# Nanobody design against a bS18 acetyltransferase

The target was [ribosomal protein bS18]-alanine N-acetyltransferase from Rhodobacterales.

Target sequence: MTPEALAALTHRAYRHLTPWSAAQFSQSLSNPHSLLATTEHAFVLGQIIVDEAEILALATDPDRQRTGEASRALTAFHTQAAARGATRVFLEVAAANDAARAFYSGQGYTRVGLRRAYYPRPDGTRDDAVIMSRSLP

Starting nanobody, numbered sequentially: EVKLVESGGGLVQPGGSLRLSCAASGSSYILSGMGWYRQTPGKQRDLVADINPLGGTNYGDSVKGRFTISRDNTKNTVYLQMNSLKPEDTAVYYCYGELLRLVEYWGQGTQVTVSS

Modelled complex:
């Protein structure tokens, strides 16, 4: 997937974000620590920090969400991260995001941390941030 | 080895604007979270805003709609545009950053004073 395609996907997938330009993706991907795994309609962007990996973002084309694209992109990310020496992967997800938490649990992730009251909500309450991890391979 | 350096604080009249910036040096890794807290004397630090690497943002209730956070991942730099400033926004503003969502880094703080 080209930097132009990643920018277009991010723009479609993240309504409340300032989408990265193709140039910003290209510059980020030149970082030797970066790891990008893609399918036709999904990507996982992360980085390798010595023997650990961190997922920074995962996006799927909203018109393709039930095609298994996210699972395949994540599997490719895990394979490539392991090949680069990573033994664990970390990520963060809002505690109230039941769908994302279920998705990552189905991919072998477990909760390893919590950041209380991290995400403000529209109703004035706060949501926790759940830190999840899995071992590699 | 990661160092956060804030700039842009100062004195401004009510209704005015300021733009804070904070650059992270000493790391070739993209910080997983960057943002701003503020503190008035005798109180705990309060979240002002934070932003993830793809631009997802959270704001404190008292600044929502008036402040805008943004980041440049290639420079590990975060910005806070503060508009419609009020005397209650007077505080020391601290930049923070995270790696692996577990390791926290803090700047020295920059004073923002809103007074006529």

All structures and outcomes here were predicted rather than measured, and real binding may differ.

## Design 1

Ile30 to Trp, Pro53 to Val and Leu102 to Arg versus the starting nanobody: a large predicted binding advantage to the variant, which became the parent. The start had no reliable placement on the target. Now Trp30 lay against target Trp20, Ser28, Asn31, Ser34, Gln47 and Leu56, Val53 made a backbone hydrogen bond to target Trp20, and Arg102 formed a salt bridge with target Glu52. Any of these could have helped settle the binder.

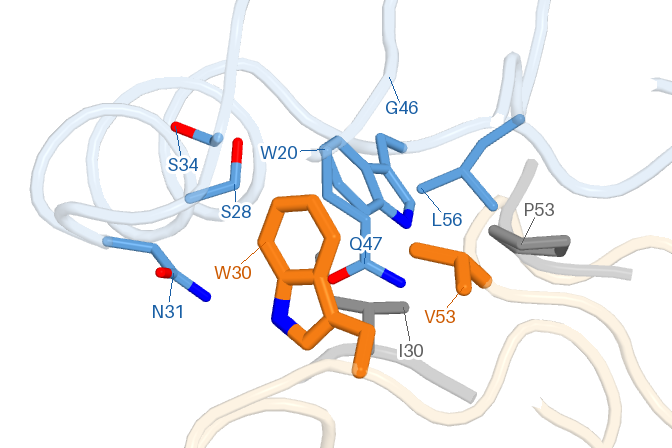
Ile30 to Trp and Pro53 to Val, old side chains gray and new ones orange, with target residues including Trp20, Gln47 and Leu56 in blue. The close-ups each come from a single predicted structure, whose polar contacts are dashed; a bond that most other predictions lack is treated as absent in the text.

## Design 2

Carrying Gly33 to Arg, Leu54 to Phe, Leu100 to Phe and Arg101 to Ala, the binder improved in predicted binding and became the parent. Where glycine had made no stable contact, Arg33 paired with target Glu92 and hydrogen-bonded to Tyr118. Phe54 extended leucine's contacts to target Thr10, Tyr14, Phe25 and Leu45, while Phe100 added target Ala53 and Phe90. The rings probably filled these partly aromatic surfaces better. Ala101 gave up packing against target Leu91 and Glu92 but kept Ile131.

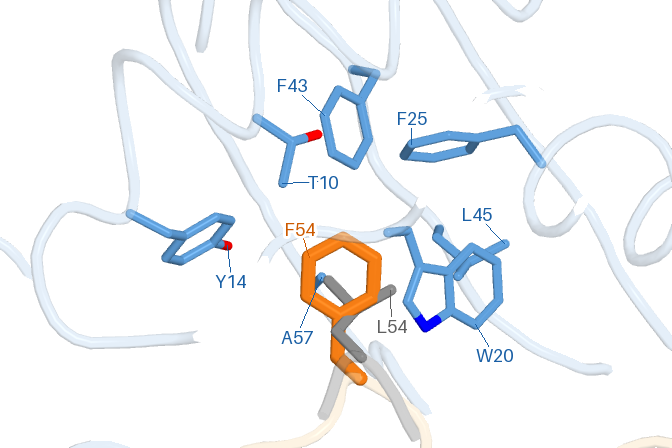
Leu54 to Phe, with target Tyr14, Trp20 and Phe25.

## Design 3

The variant with Ser32 to Asn and Val103 to Ile was set against the parent, and its predicted binding was superior, so both changes were kept. Asn32 preserved serine's hydrogen bond to target Glu54 and added packing against Glu54 and Leu56, plausibly through its longer reach. Neither residue at binder position 103 made lasting contact.

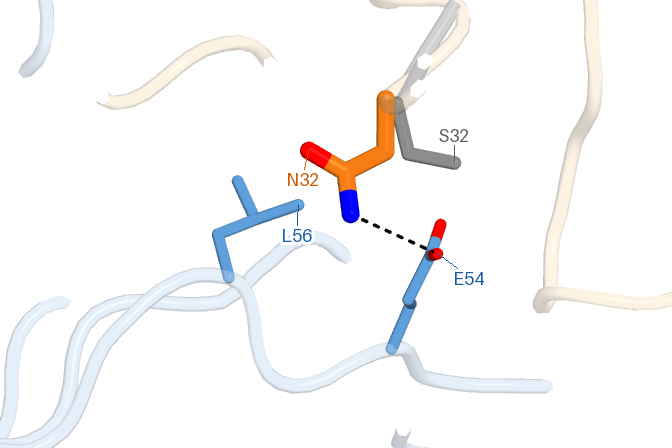
Ser32 to Asn, with target Glu54 and Leu56.

## Design 4

Phe54 to Tyr, Gly55 to Val, Gly56 to Leu and Arg102 to Tyr versus the parent: a large predicted advantage to the parent. Tyr54 hydrogen-bonded to the target backbone but lost target Thr10, Phe25, Phe43 and Leu45, suggesting that a hydroxyl suited this hydrophobic pocket poorly. Tyr102 gave up the salt bridge to target Glu52, while Leu56 gained contact with target Tyr119. Design 3 remained the parent.

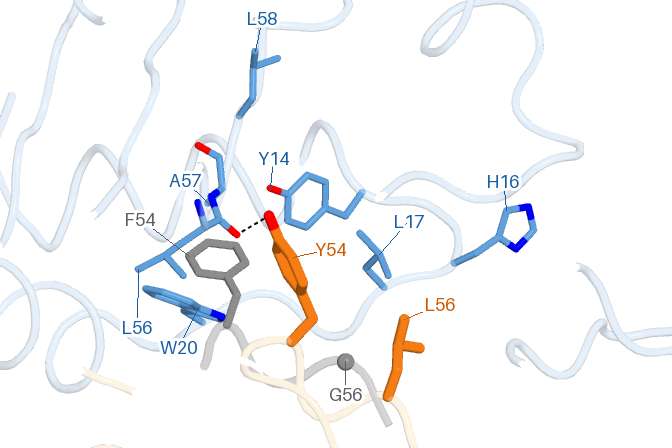
Phe54 to Tyr and Gly56 to Leu, with target Tyr14, Leu17 and Trp20.

## Design 5

Carrying Tyr29 to Gly, Asp50 to Glu, Leu99 to Gln and Phe100 to Pro, the binder was greatly impaired in predicted binding and could not be placed reliably. In the parent, Tyr29 rested against target His33 and Ile49, and the Phe100 backbone hydrogen-bonded to target Glu54. Removing both rings may have been costly, and proline could also have disrupted that backbone bond.

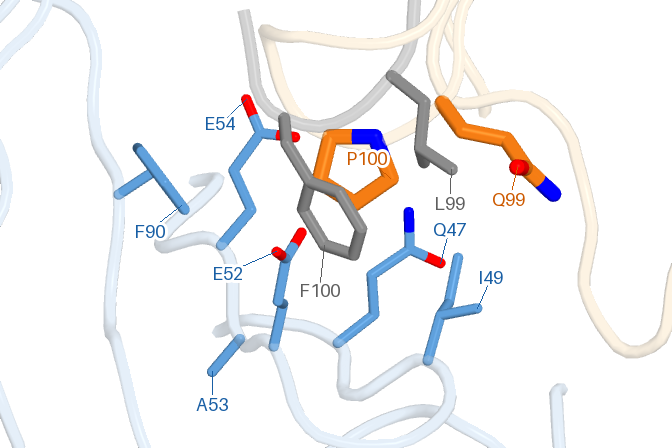
Phe100 to Pro and Leu99 to Gln, with target Ile49, Glu54 and Phe90.

## Design 6

The variant with Trp30 to Gly, Arg33 to Lys and Gly55 to His was compared with the parent, and its modelled binding was inferior. Gly30 kept the backbone bond to target Gln47 but none of tryptophan's packing, and binder Phe54 lost part of its pocket. Lys33 still paired with target Glu92 and His55 only grazed the target, so lost packing seemed the likelier cause.

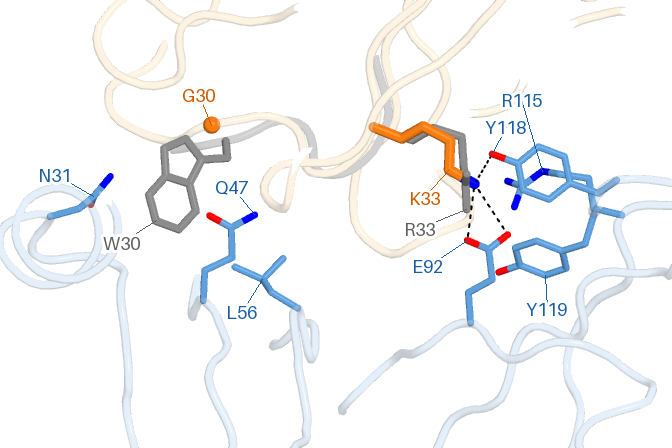
Trp30 to Gly and Arg33 to Lys, with target Gln47, Glu92 and Tyr118.

## Design 7

Asn32 to Gly, Asp50 to Glu, Tyr59 to Phe and Phe100 to Thr versus the parent: predicted binding strongly favored the parent. Binder positions 32, 50 and 59 lost their hydrogen bonds to target Glu54, Tyr118 and Arg126, respectively. Thr100 only brushed target Ile49 and Glu54, and was probably too small to cover the surface that phenylalanine had occupied.

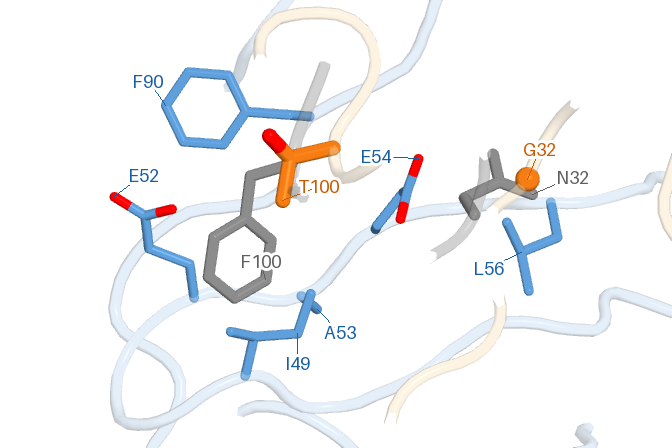
Phe100 to Thr and Asn32 to Gly, with target Ile49, Glu54 and Leu56.

## Design 8

With Trp30 to Tyr, Arg33 to Tyr, Asn58 to Trp and Arg102 to Trp, the binder was expected to bind far less well than the parent. The aromatics at 33 and 102 still touched target Glu92 and Glu52 but, being uncharged, could not form salt bridges. Tyr30 covered less of the target than tryptophan had, and Trp58 lost the hydrogen bond to target Arg126. A new salt bridge from binder Asp50 to target Arg115 apparently did not compensate.

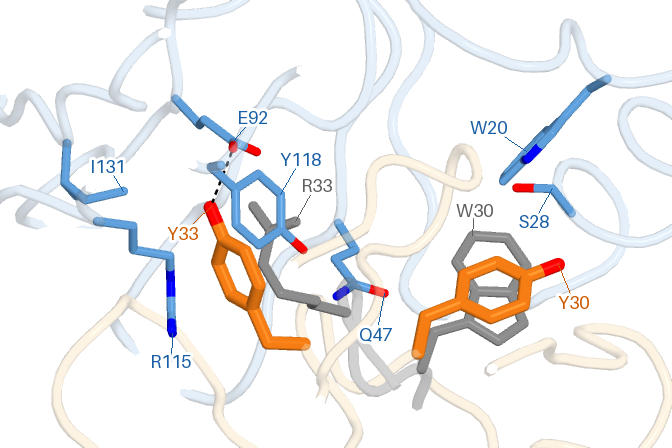
Trp30 to Tyr and Arg33 to Tyr, with target Trp20, Glu92 and Tyr118.

## Design 9

The variant with Trp30 to Tyr, Tyr59 to Thr and Phe100 to Arg was set against the parent, and its predicted binding was far inferior. Tyr30 gained target Trp20 but stopped packing against Asn31, Ser34, Gln47 and Leu56. Arg100 paired with target Glu52 yet lost Phe90 and the backbone bond to Glu54, suggesting that charge was a poor substitute for fit here. Binder Asp61 also lost its salt bridge to target Arg126.

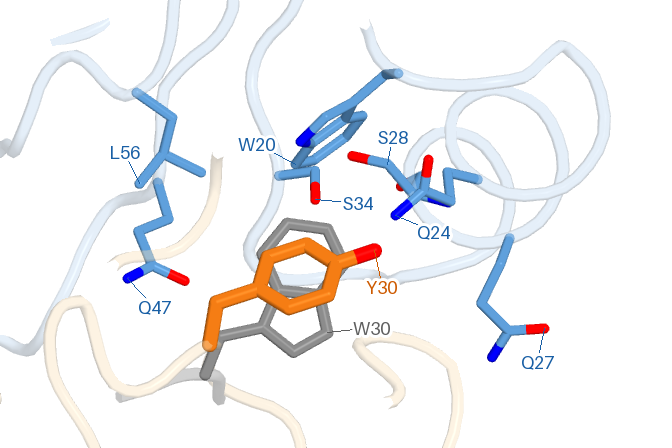
Trp30 to Tyr, with target Trp20, Ser28 and Gln47.

## Design 10

Tyr29 to Phe, Trp30 to Ile, Phe100 to Leu and Arg102 to Tyr versus the parent: a large computed advantage to the parent. No dependable binding arrangement emerged, so new contacts could not be assessed. Shrinking the side chains at 30 and 100 while removing the charge facing target Glu52 may have left too little anchoring.

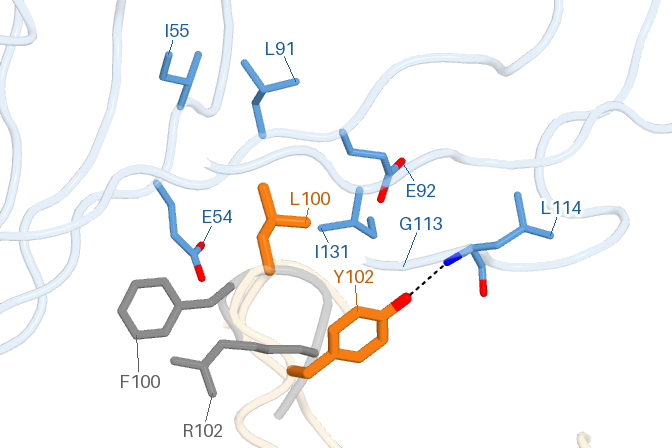
Phe100 to Leu and Arg102 to Tyr, with target Glu54, Glu92 and Ile131.

## Design 11

Carrying Tyr29 to Gly, Trp30 to Phe, Arg33 to Phe and Tyr59 to Lys, the binder was severely impaired in predicted binding, and its position on the target was uncertain. Judging from the parent, CDR1 probably suffered from losing both aromatic bulk near target His33 and Gln47 and the charge that paired with target Glu92.

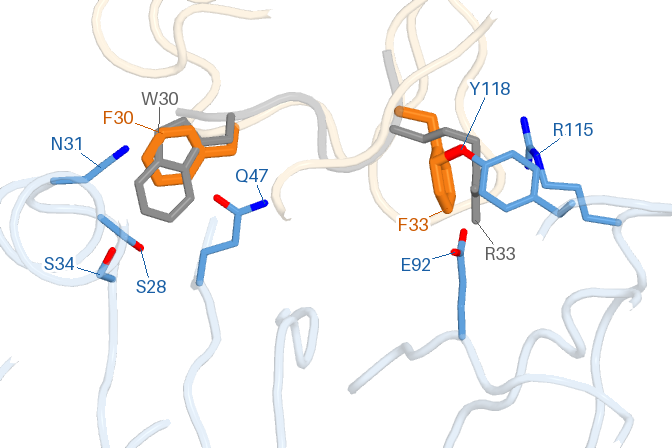
Trp30 to Phe and Arg33 to Phe, with target Gln47, Glu92 and Tyr118.

## Design 12

The variant with Tyr29 to Trp and Arg102 to Tyr was compared with the parent, and its computed binding was inferior. Trp29 met target His33 and Ile49 just as tyrosine had. Tyr102 stayed against target Phe90 but traded the Glu52 salt bridge for hydrogen bonds to target Glu52 and Arg88. That trade was a plausible cause, although binder Trp30 and Phe54 also lost some packing.

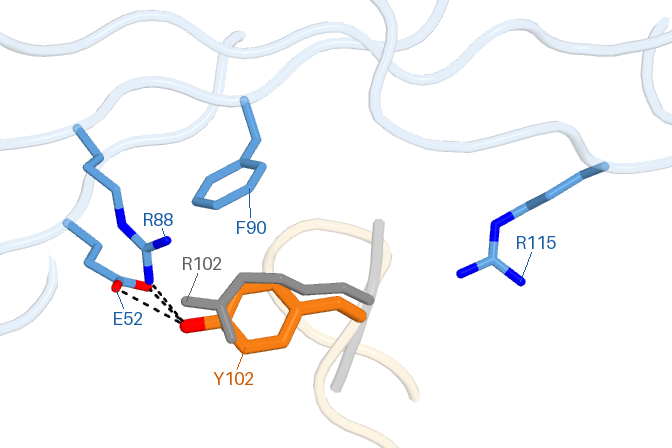
Arg102 to Tyr, with target Glu52, Arg88 and Phe90.

## Design 13

Tyr29 to His, Trp30 to Glu, Asn32 to Pro and Phe100 to Met versus the parent: the predicted advantage went to the parent by a wide margin. His29 and Met100 retained their predecessors' contacts. The cost more likely came from Glu30, which replaced broad packing with a hydrogen bond to target Ser28, and Pro32, which lost the hydrogen bond to target Glu54. Binder Phe54 also lost several pocket contacts.

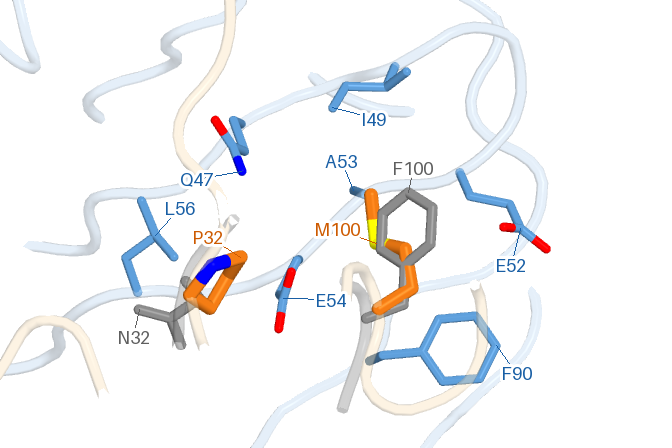
Phe100 to Met and Asn32 to Pro, with target Glu54, Leu56 and Phe90.

## Design 14

With Phe100 to Ile and Arg102 to Lys, the binder was greatly impaired in modelled binding. Although both changes preserved side-chain character, the nanobody shifted on the target. Ile100 left target Ile49 and Glu52 for Leu91 and Ile131, and Lys102 lay against target Ile131 instead of pairing with Glu52. Shape therefore seemed to matter in CDR3, beyond hydrophobicity and charge.

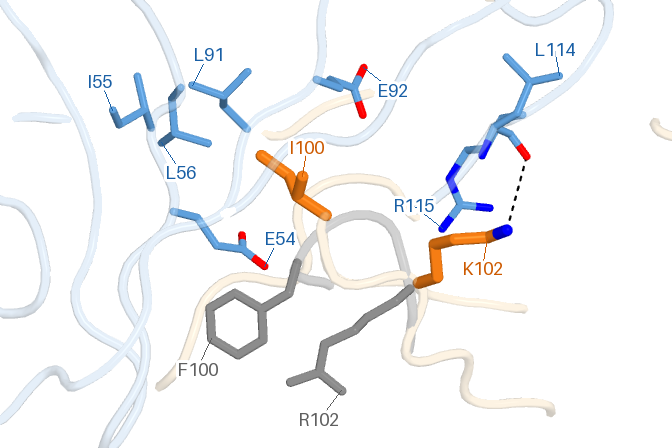
Phe100 to Ile and Arg102 to Lys, with target Glu54, Leu91 and Glu92.

## Design 15

The variant with Tyr29 to Gln and Trp30 to Leu was set against the parent, and its predicted binding was far inferior, with no trustworthy placement. The parent's adjacent rings had covered a patch including target Asn31, His33, Gln47 and Ile49. With nothing else changed, the result pointed to this pair as an anchor, without separating their contributions.

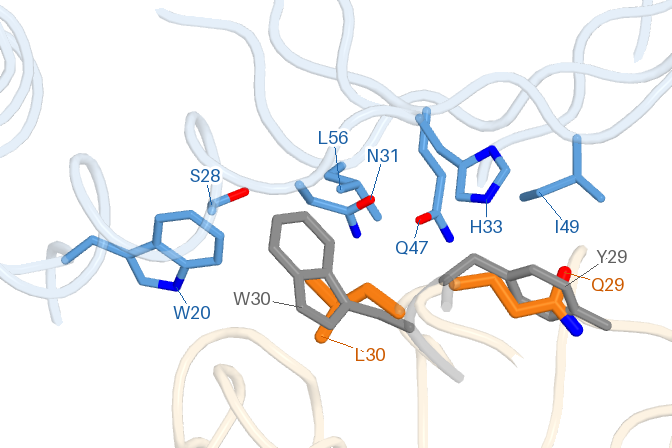
Trp30 to Leu and Tyr29 to Gln, with target His33, Gln47 and Ile49.

## Design 16

Ser28 to Thr, Trp30 to Ile, Gly56 to Ile and Phe100 to Leu versus the parent: predicted advantage to the parent, still Design 3. Ile30 kept only the backbone bond to target Gln47, and Leu100 lost target Ala53. Thr28 added a backbone bond to target Asn31 and Ile56 reached target Leu17 and Tyr119, but these gains apparently did not offset the lost packing.

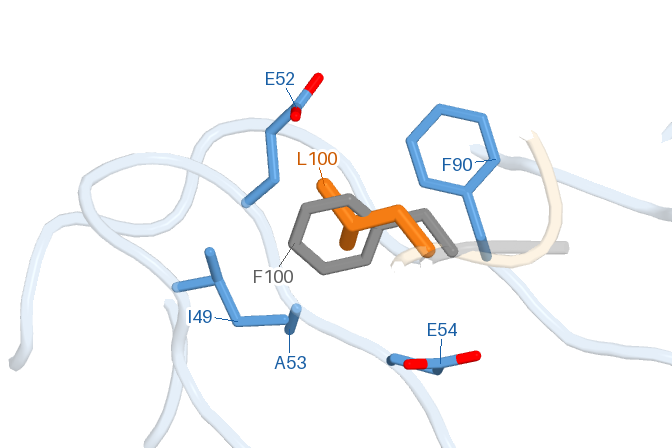
Phe100 to Leu, with target Ile49, Ala53 and Phe90.

## Design 17

Carrying Asn52 to Thr and Glu98 to Thr, the binder improved on the parent in predicted binding, and both changes were kept. Glu98 had formed a salt bridge with target Arg115 but also sat near target Glu92. Neutral Thr98 only skimmed Arg115, so relief of repulsion may have outweighed the lost bridge. Binder position 52 made no stable contact before or after. Elsewhere, binder Ser28 and Arg33 gained hydrogen bonds to target Asn31 and Tyr119, respectively.

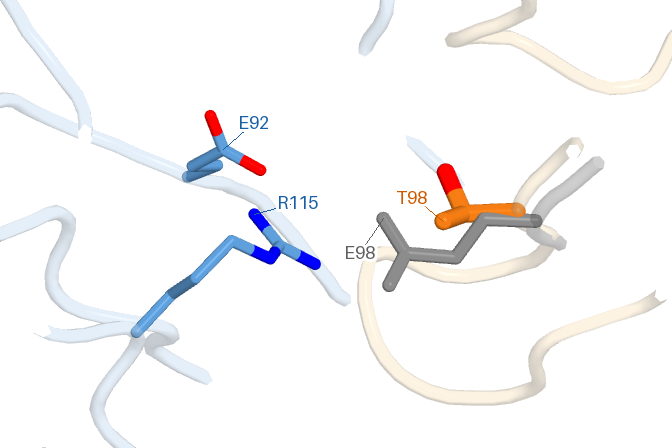
Glu98 to Thr, with target Glu92 and Arg115.

## What the target wants from a binder

Design 17 was the best overall and was predicted to bind far better than the start. It combined the changes from Designs 1, 2, 3 and 17.

Final sequence: EVKLVESGGGLVQPGGSLRLSCAASGSSYWLNRMGWYRQTPGKQRDLVADITVFGGTNYGDSVKGRFTISRDNTKNTVYLQMNSLKPEDTAVYYCYGTLFARIEYWGQGTQVTVSS

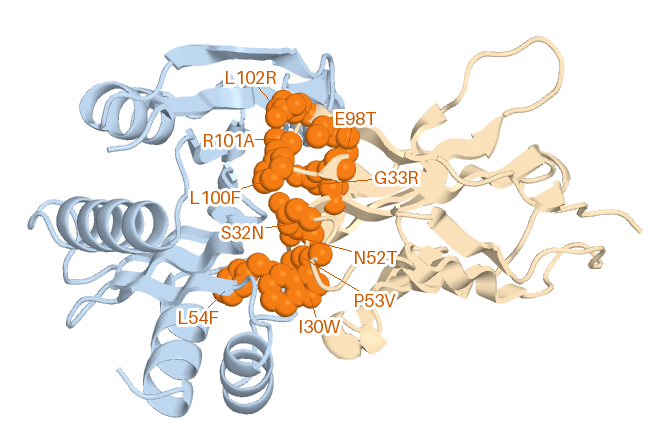
The final complex, with the target pale blue, the binder pale orange and side chains that differ from the start as orange spheres.

Changes always came in groups, so preferences at single positions are inferred. The predictions favored aromatic anchors in every CDR: Tyr29 and Trp30 around target His33 and Gln47, Phe54 in the pocket lined by target Tyr14, Trp20 and Phe25, and Phe100 against target Ile49 and Phe90.

Around those anchors, they favored arginines at binder positions 33 and 102 to pair with target Glu92 and Glu52, Asn32 and Val53 to hydrogen-bond with target Glu54 and Trp20, a small residue at binder position 101, and a neutral one at 98.

They disfavored designs that shrank the anchors or made them more polar, replaced the arginines with aromatics, or put proline at binder positions 32 or 100, where hydrogen bonds held target Glu54.